Mutating an antibody Fv against a peptidyl-prolyl cis-trans isomerase

The target is a peptidyl-prolyl cis-trans isomerase, an enzyme that speeds rotation about the peptide bond preceding proline. The binder is an antibody Fv, with VH and VL each numbered sequentially from its first residue.

Target sequence: MKVATISTNKGDIRLELFADKAPKTVANFEKLASEGFYDGLKFHRVIEDFMIQTGCPNGTGTGGPGYTFEDEFHPELKHSGPGVLSMANAGPNTNGSQFFITHVKTDWLDGKHSVFGQVIGDSQDVVDSIQQGDVMEKVSVTEE

Starting Fv: VH: QVQLLESGAVLARPGTSVKISCKASGFDFTKYRIHWVKQRPGQGLEWIGGNYVKFDNIMYDPKFQGRVTITADTSTSTVFMELSSLRSEDTAVYYCARLNPLERDYWGQGTLVTVSS VL: DIQMTQSPSSLSASVGDRVTITCKASQDLFKVLSWYQQKPEKAPKSLIYYADHLVDGVPSRFSGSGSGTDYTLTISSLQPEDFATYYCLQLDSFPYTFGGGTKVEIK

The two are predicted to dock like this:
């Protein structure tokens, strides 16, 4: 099981990554994490009772990793509750580095944003505590 | 039923302080930010601030920073707003509210604060 | 801070008229905008959330639309009970900001 750990100034967020159902999206996230791309990036967009968004290298929501890639949808991967890890985008097939984690069910996003992971354990409390400007100090992926 | 019940109307003198209560029932109020909204007579609505009790996270509009203190008592499910150094422009109705981007909101009935010399 | 420009500030209309009210934000709200109705000496009442989701129990003559910076509340056929003041509110980022309000009056 691939597990992402996002160490923040508010604590750690631990996520299962769905490498079998979203292999391209997970591979992209894992690559960027291993390169230190996410280290030091802030949660530039936090909408209370909805989601937290991050992964923009310039902190404005307009940045990415210098490339885009296709949407990767799976029938079993839906925005079905809190703690869903999904790609932010600017429309179809514009995935880059930005992602969000849900506070609540956001099922109108199904088929529009590629789900690739889920919060595990009790780290949803960390997700729920994040405010705009909080920081991802380190992002790592391990096999557990 | 979700309900927010505010304390009664207050008549106060300039330079004094007032503390308004908002008692929550029908939900776990610690899992939501409880907001405060001001409305002067005949004027629009103005967000003051709000408290997310579970994380002890309090936000204020900068216009109110320094004169408003928002607190909570979890044992009574009550949120408070204290406004100090009262002026005539503080005469307003003050609402507490549970605001949500993805559902309906819930509002208290409003507390009239009248500041007179 | 996100500036919310609501227009018109007031309008006069007859029962049965189609009424439109707009809110323009100084930055993208990603549809995180709510609409309220307020009658004198009453708390605001929720009409619309997430730009276009009708609150349960609100009559279907009310609808919301928009994305980005531009949002609209529409009343398709104005009824006597709809004469009130209407507000938008952005819930995208703190400080939360209301539009200036639109008073809908009997012509």

The site on the target includes strand residues R45, V46, I47 and F50, the acidic loop pair E48 and D49, loop residues V104, Q131 and Q132, and helical residues W108, D125, D128 and S129. Every structure and effect described here comes from comparing computed models, and nothing has been measured. Each trial mutates the best design so far and is judged against it.

Trial 1 is VH F55Q, and the predicted effect is strongly negative. VH F55, in CDR-H2, lies against target D128 and S129, whereas with glutamine the Fv cannot be placed reliably at all. The ring probably supplies a broad, rigid surface against this helix that a flexible amide cannot replace. The starting design is kept.

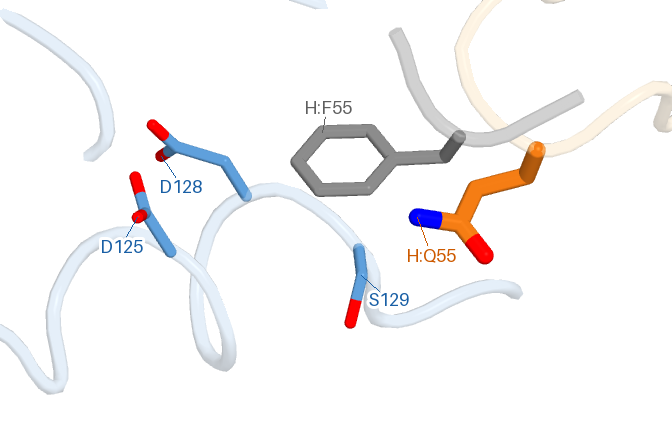
VH F55Q beside target D125, D128 and S129, with the old side chain in gray, the new one in orange and target residues in blue. Here and below, any dashes link polar atoms that lie close in one sampled model; only those that persist from model to model count as bonds in the text.

In trial 2, VH Y32K + VL H53R comes out ahead in the prediction. Neither original residue touches the target consistently. Now VH K32 in CDR-H1 forms a salt bridge with target D49, and VL R53 in CDR-L2 grazes target W108. Elsewhere, VH N100 hydrogen bonds to target D49, VH N57 hydrogen bonds to the backbone of target S129, and VH M59 meets target Q131, though VL V32 loses target F50. Positive charge plausibly suits the acidic loop, but the two mutations cannot be credited separately. Both are carried forward.

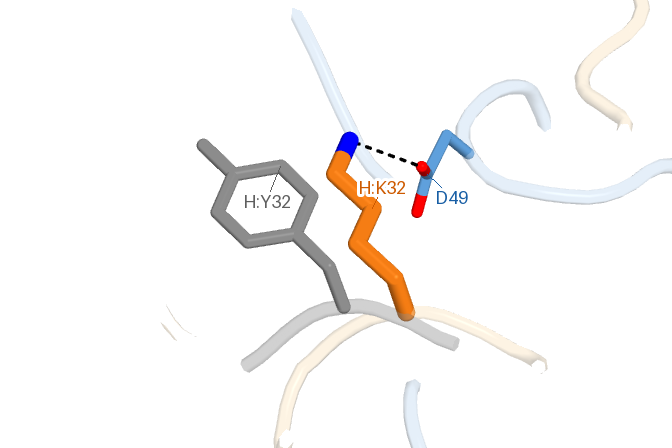
VH Y32K shown with target D49.

Trial 3, VH I58Y + VL F30D, is predicted to be neutral. VH 58 only brushes target Q131 with either side chain. In CDR-L1, VL F30 rests against target R45, and aspartate replaces that packing with a salt bridge. VH R33 also gains a backbone hydrogen bond with target E48, while VH M59 leaves target Q131. Arginine can pair with a ring or a carboxylate, so this may be an even trade. Neither mutation is kept.

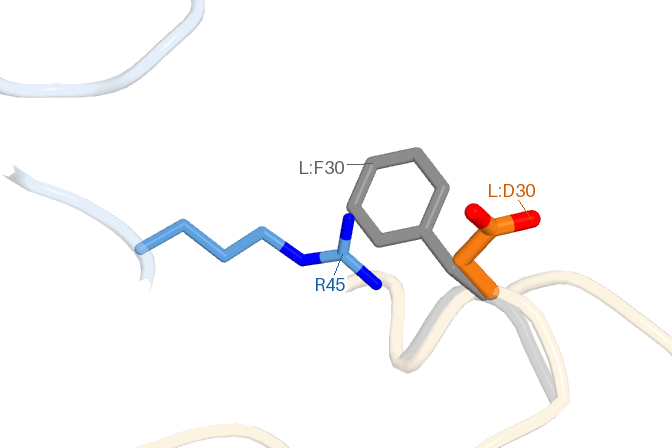
VL F30D next to target R45.

VL K31G, in trial 4, leaves the prediction essentially unchanged and is not adopted. This CDR-L1 position has no stable contact with the target as lysine or glycine, so there seems little to lose by removing the side chain.

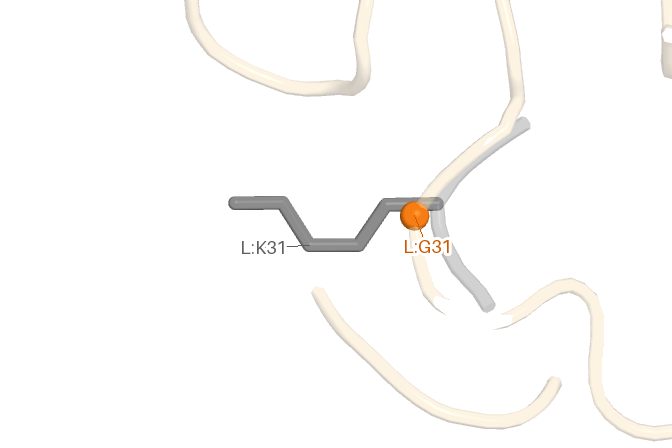
VL K31G, with no target residue near enough to draw.

Trial 5 tries VL Y50L + VL D92Y, which is disfavored by the calculation. VL Y50 in CDR-L2 lightly touches target F50 and W108, and leucine reaches only the tryptophan. In CDR-L3, tyrosine at VL 92 keeps the aspartate's contact with target I47 but merely leans on target R45 in place of a salt bridge. The contacts that VH N57, M59 and N100 gained in trial 2 also vanish. The cost could come from either mutation, and both are dropped.

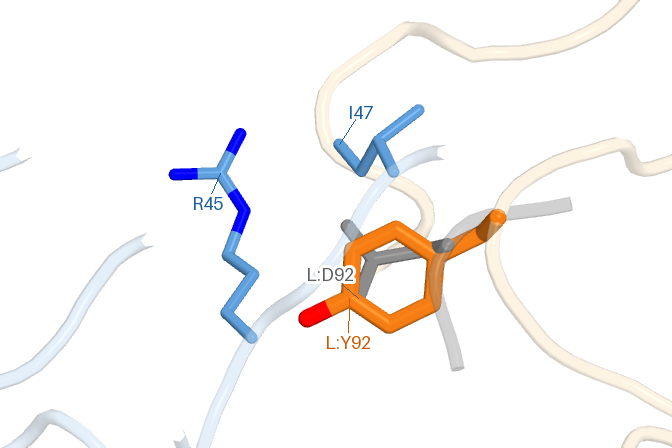
VL D92Y with target R45 and I47.

For trial 6, VH L102V, the predicted effect is negligible. At this CDR-H3 position, valine sits against target F50 and W108 just as leucine does, suggesting that a smaller aliphatic group can still serve this aromatic patch. VH Y52 gains packing on target E48, while VH N57 and M59 lose their contacts around target S129 and Q131. Leucine stays.

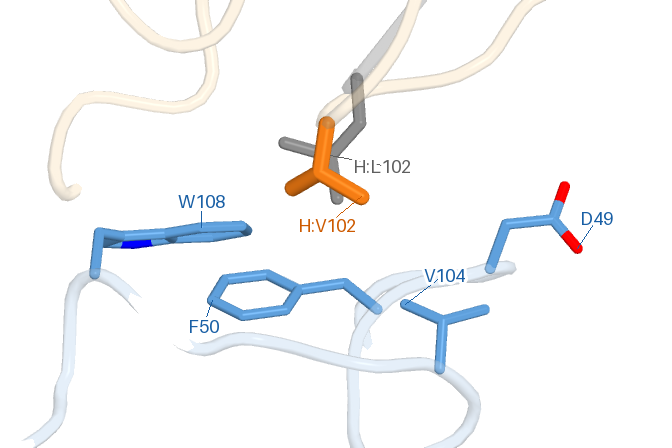
VH L102V among target D49, F50, V104 and W108.

The pair in trial 7, VH F55S + VH L102D, is predicted to be severely deleterious. Beforehand, VH F55 covers target D125, D128 and S129, and VH L102 packs against target F50 and W108. Afterward there is no dependable model of the complex. Serine removes the ring, and aspartate would put a charge against aromatic surface. Since replacing VH F55 alone had a similar result, the aspartate's share is unknown. The pair is discarded.

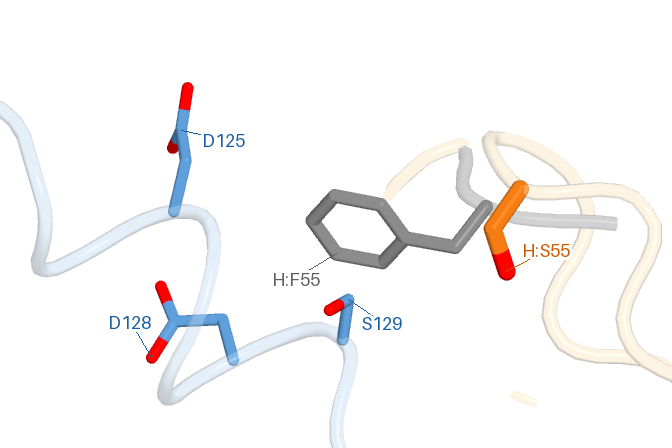
VH F55S near target D125, D128 and S129, with the variant laid onto the earlier design's pose.

Trial 8, VH I58Q, comes out level in the prediction. Like isoleucine and tyrosine, glutamine makes only glancing contact with target Q131, so this CDR-H2 position looks peripheral. The best design so far is unchanged.

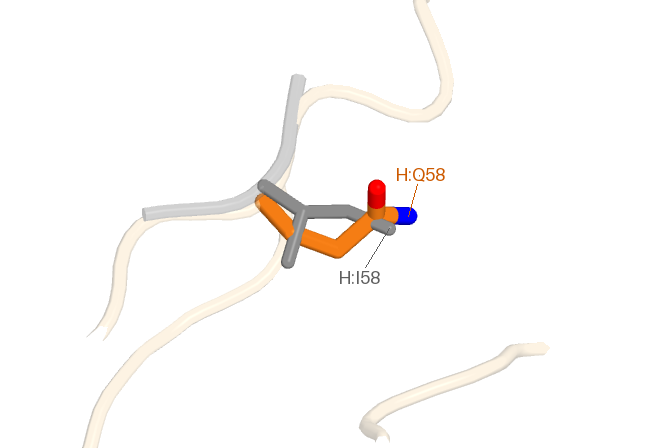
VH I58Q, where no target residue lies close enough to be shown.

With VH Y52K in trial 9, the predicted effect is positive. The CDR-H2 tyrosine hardly reaches target E48, but lysine forms a salt bridge with it. VL F94 also settles against target E48, and VH E103 no longer sits close to the like charge of target D49, although VH M59 loses target Q131. This single mutation is better evidence that the acidic loop suits a nearby cation. It is carried forward.

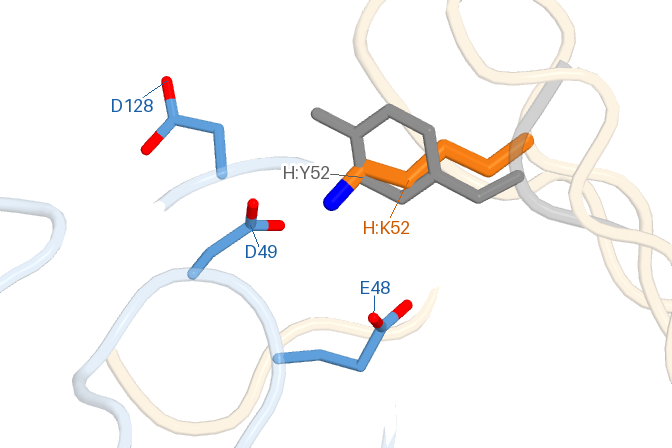
VH Y52K with target E48, D49 and D128.

Trial 10 combines VH N57S + VL D92V and is predicted to be beneficial. In CDR-H2, VH N57 packs against and hydrogen bonds to target Q131, which serine only skims. VL D92 gives up its salt bridge to target R45 and its packing on target I47, leaving valine in light contact with target V46 and I47. VH K52 loses its salt bridge and VH N100 its hydrogen bond, but VH P101 now packs on target D49 and VL V32 regains target F50. Closer nonpolar packing may outweigh the lost polar contacts, though the contacts alone do not clearly explain the gain. Both mutations join the best design so far.

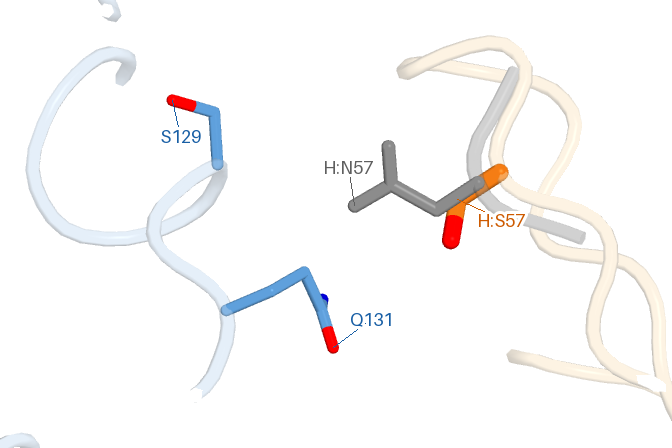
VH N57S beside target S129 and Q131.

In trial 11, VH P101R falls far behind in the prediction. The CDR-H3 proline nestles against target I47, E48 and D49. Arginine forms a salt bridge with target D49 and both packs on target E48 and hydrogen bonds to its backbone, but loses target I47. VH K52 gains a salt bridge to target D49 and VL F30 reaches target I47, while VL F94 leaves target E48. Proline's compact shape and backbone rigidity probably matter more here than added charge pairing, and it is retained.

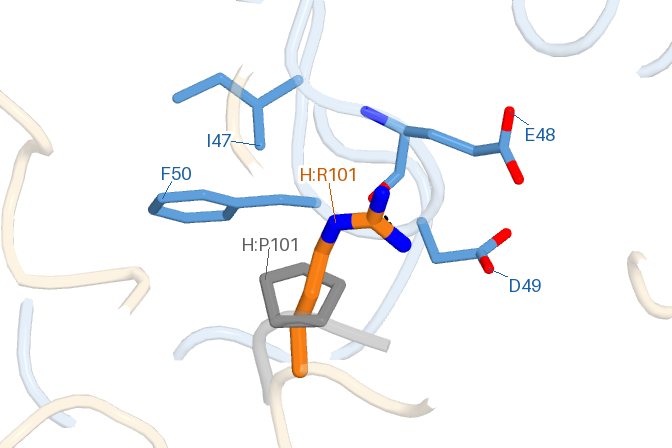
VH P101R with target I47, E48, D49 and F50.

Trial 12 is VH S57N + VL K31N, which makes no appreciable difference to the calculation. The restored asparagine at VH 57 packs on target Q131 more fully than serine, and VL 31 still has no lasting contact. This hints that VL D92V mattered more in trial 10, though it is never tested alone. Neither mutation is taken up.

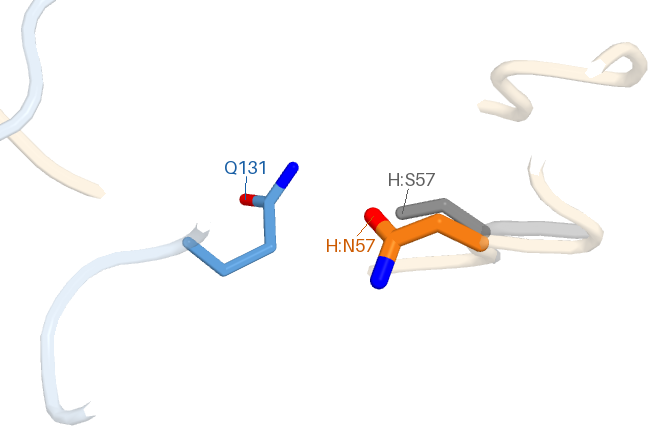
VH S57N alongside target Q131.

VH L102Y, in trial 13, is strongly disfavored by the calculation. Leucine contacts target F50 and W108, whereas tyrosine loses the phenylalanine and lies against target D49, V104 and W108. Its neighbor VH P101 comes away from target I47 and E48, even as VH K52 recovers its salt bridge. Given that valine was tolerated, the likely problem is a bulky ring displacing CDR-H3. The mutation is dropped.

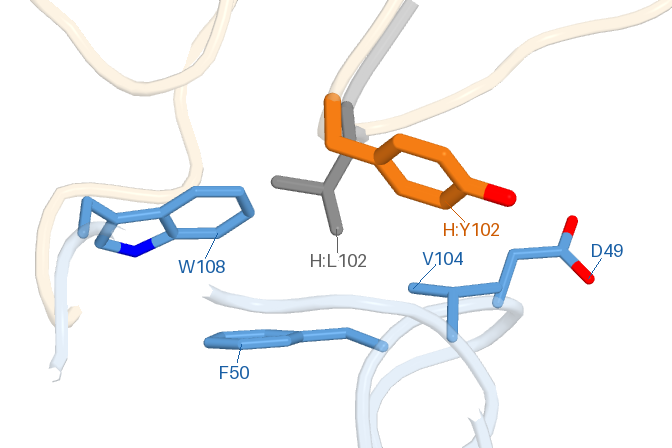
VH L102Y surrounded by target D49, F50, V104 and W108.

Trial 14 pairs VH K54E + VH L102M, with a large negative predicted effect. VH K54 in CDR-H2 forms a salt bridge with target D125, and glutamate makes no consistent contact. Methionine at VH 102 still packs on target F50 and W108, but VH P101 again loses target I47 and E48, while VH N100 meets target D49. Reversing the charge beside an aspartate is a plausible cause, although the longer methionine may also disturb CDR-H3. Neither is kept.

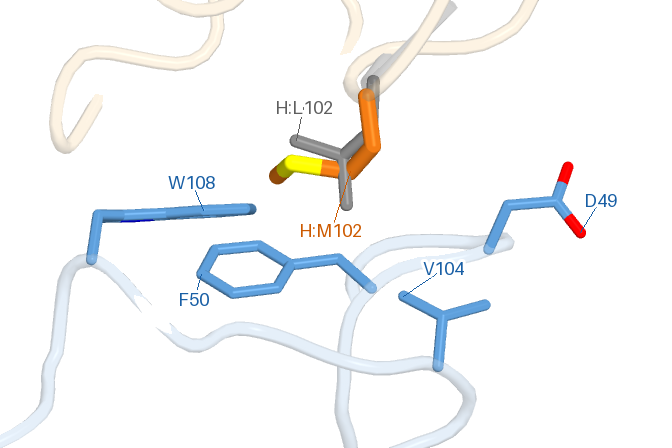
VH L102M with target D49, F50, V104 and W108.

The prediction for trial 15, VL Y50F, is neutral. Tyrosine here packs on target F50 and W108 and hydrogen bonds to the latter. Phenylalanine keeps only the packing on the tryptophan, so the hydroxyl appears dispensable. Tyrosine remains in place.

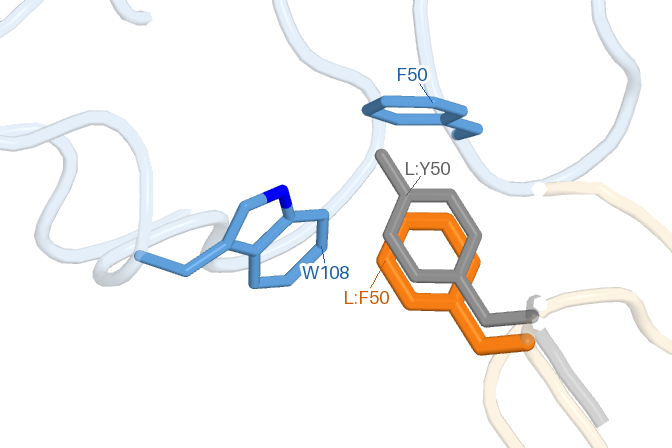
VL Y50F next to target F50 and W108.

Trial 16, VH K52R, is neither favored nor disfavored by the calculation. Lysine at this stage only grazes target E48, D49 and D128, while arginine packs on target E48 and forms salt bridges with it and target D49. VH R33 gains packing on target E48 as VL F94 loses it. Perhaps having positive charge nearby matters more than the exact pairing. Lysine is retained.

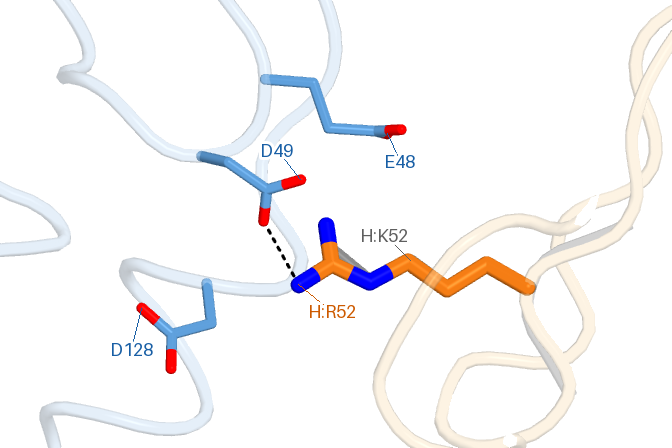
VH K52R near target E48, D49 and D128.

In trial 17, VH E103S is predicted to have no real effect and is not kept. Neither residue at this CDR-H3 position holds a contact with the target. The glutamate had already moved away from target D49 in trial 9, so there may be little repulsion left to relieve.

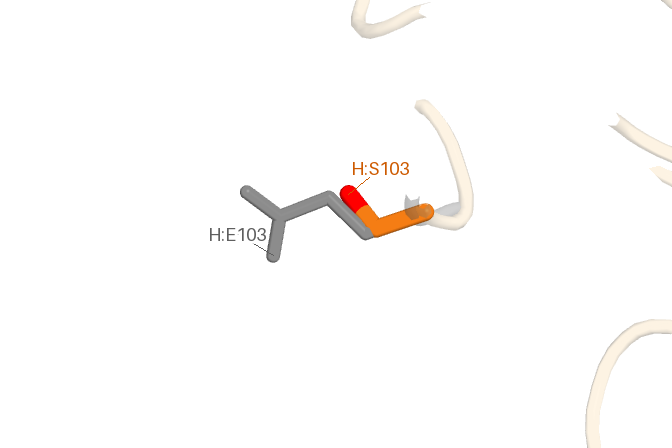
VH E103S, with no target residue within drawing range.

The overall best is the design from trial 10, carrying VH Y32K + VH Y52K + VH N57S + VL H53R + VL D92V. It comes out far ahead of the start in the prediction, with a confidently modelled interface.

Final Fv: VH: QVQLLESGAVLARPGTSVKISCKASGFDFTKKRIHWVKQRPGQGLEWIGGNKVKFDSIMYDPKFQGRVTITADTSTSTVFMELSSLRSEDTAVYYCARLNPLERDYWGQGTLVTVSS VL: DIQMTQSPSSLSASVGDRVTITCKASQDLFKVLSWYQQKPEKAPKSLIYYADRLVDGVPSRFSGSGSGTDYTLTISSLQPEDFATYYCLQLVSFPYTFGGGTKVEIK

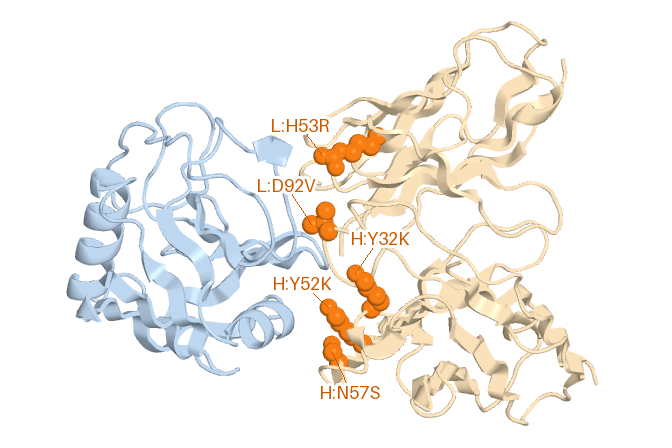
The whole final complex, with the target in pale blue, the binder in pale orange and side chains that differ from the start as orange spheres.

Against this target, the predictions favor an aromatic ring at VH 55 on target D128 and S129, proline at VH 101 against target I47, E48 and D49, and a modest aliphatic side chain at VH 102 on target F50 and W108. VL V32, Y50 and R53 complete the packing around target I47, F50 and W108, with phenylalanine also acceptable at VL 50. VL F30 covers target R45, VL F94 meets target E48, and the favored design has valine at VL 92.

They also favor positive charge facing the acidic residues: VH R33 pairs with target E48, VH K54 pairs with target D125, and lysine or arginine suits VH 52. VH 57, 58 and 103 and VL 31 appear tolerant. The changes to avoid are polar replacements at VH 55, arginine at VH 101, tyrosine at VH 102 and probably an acid at VH 54. An extra salt bridge is not predicted to help when it comes at the cost of CDR-H3's close fit.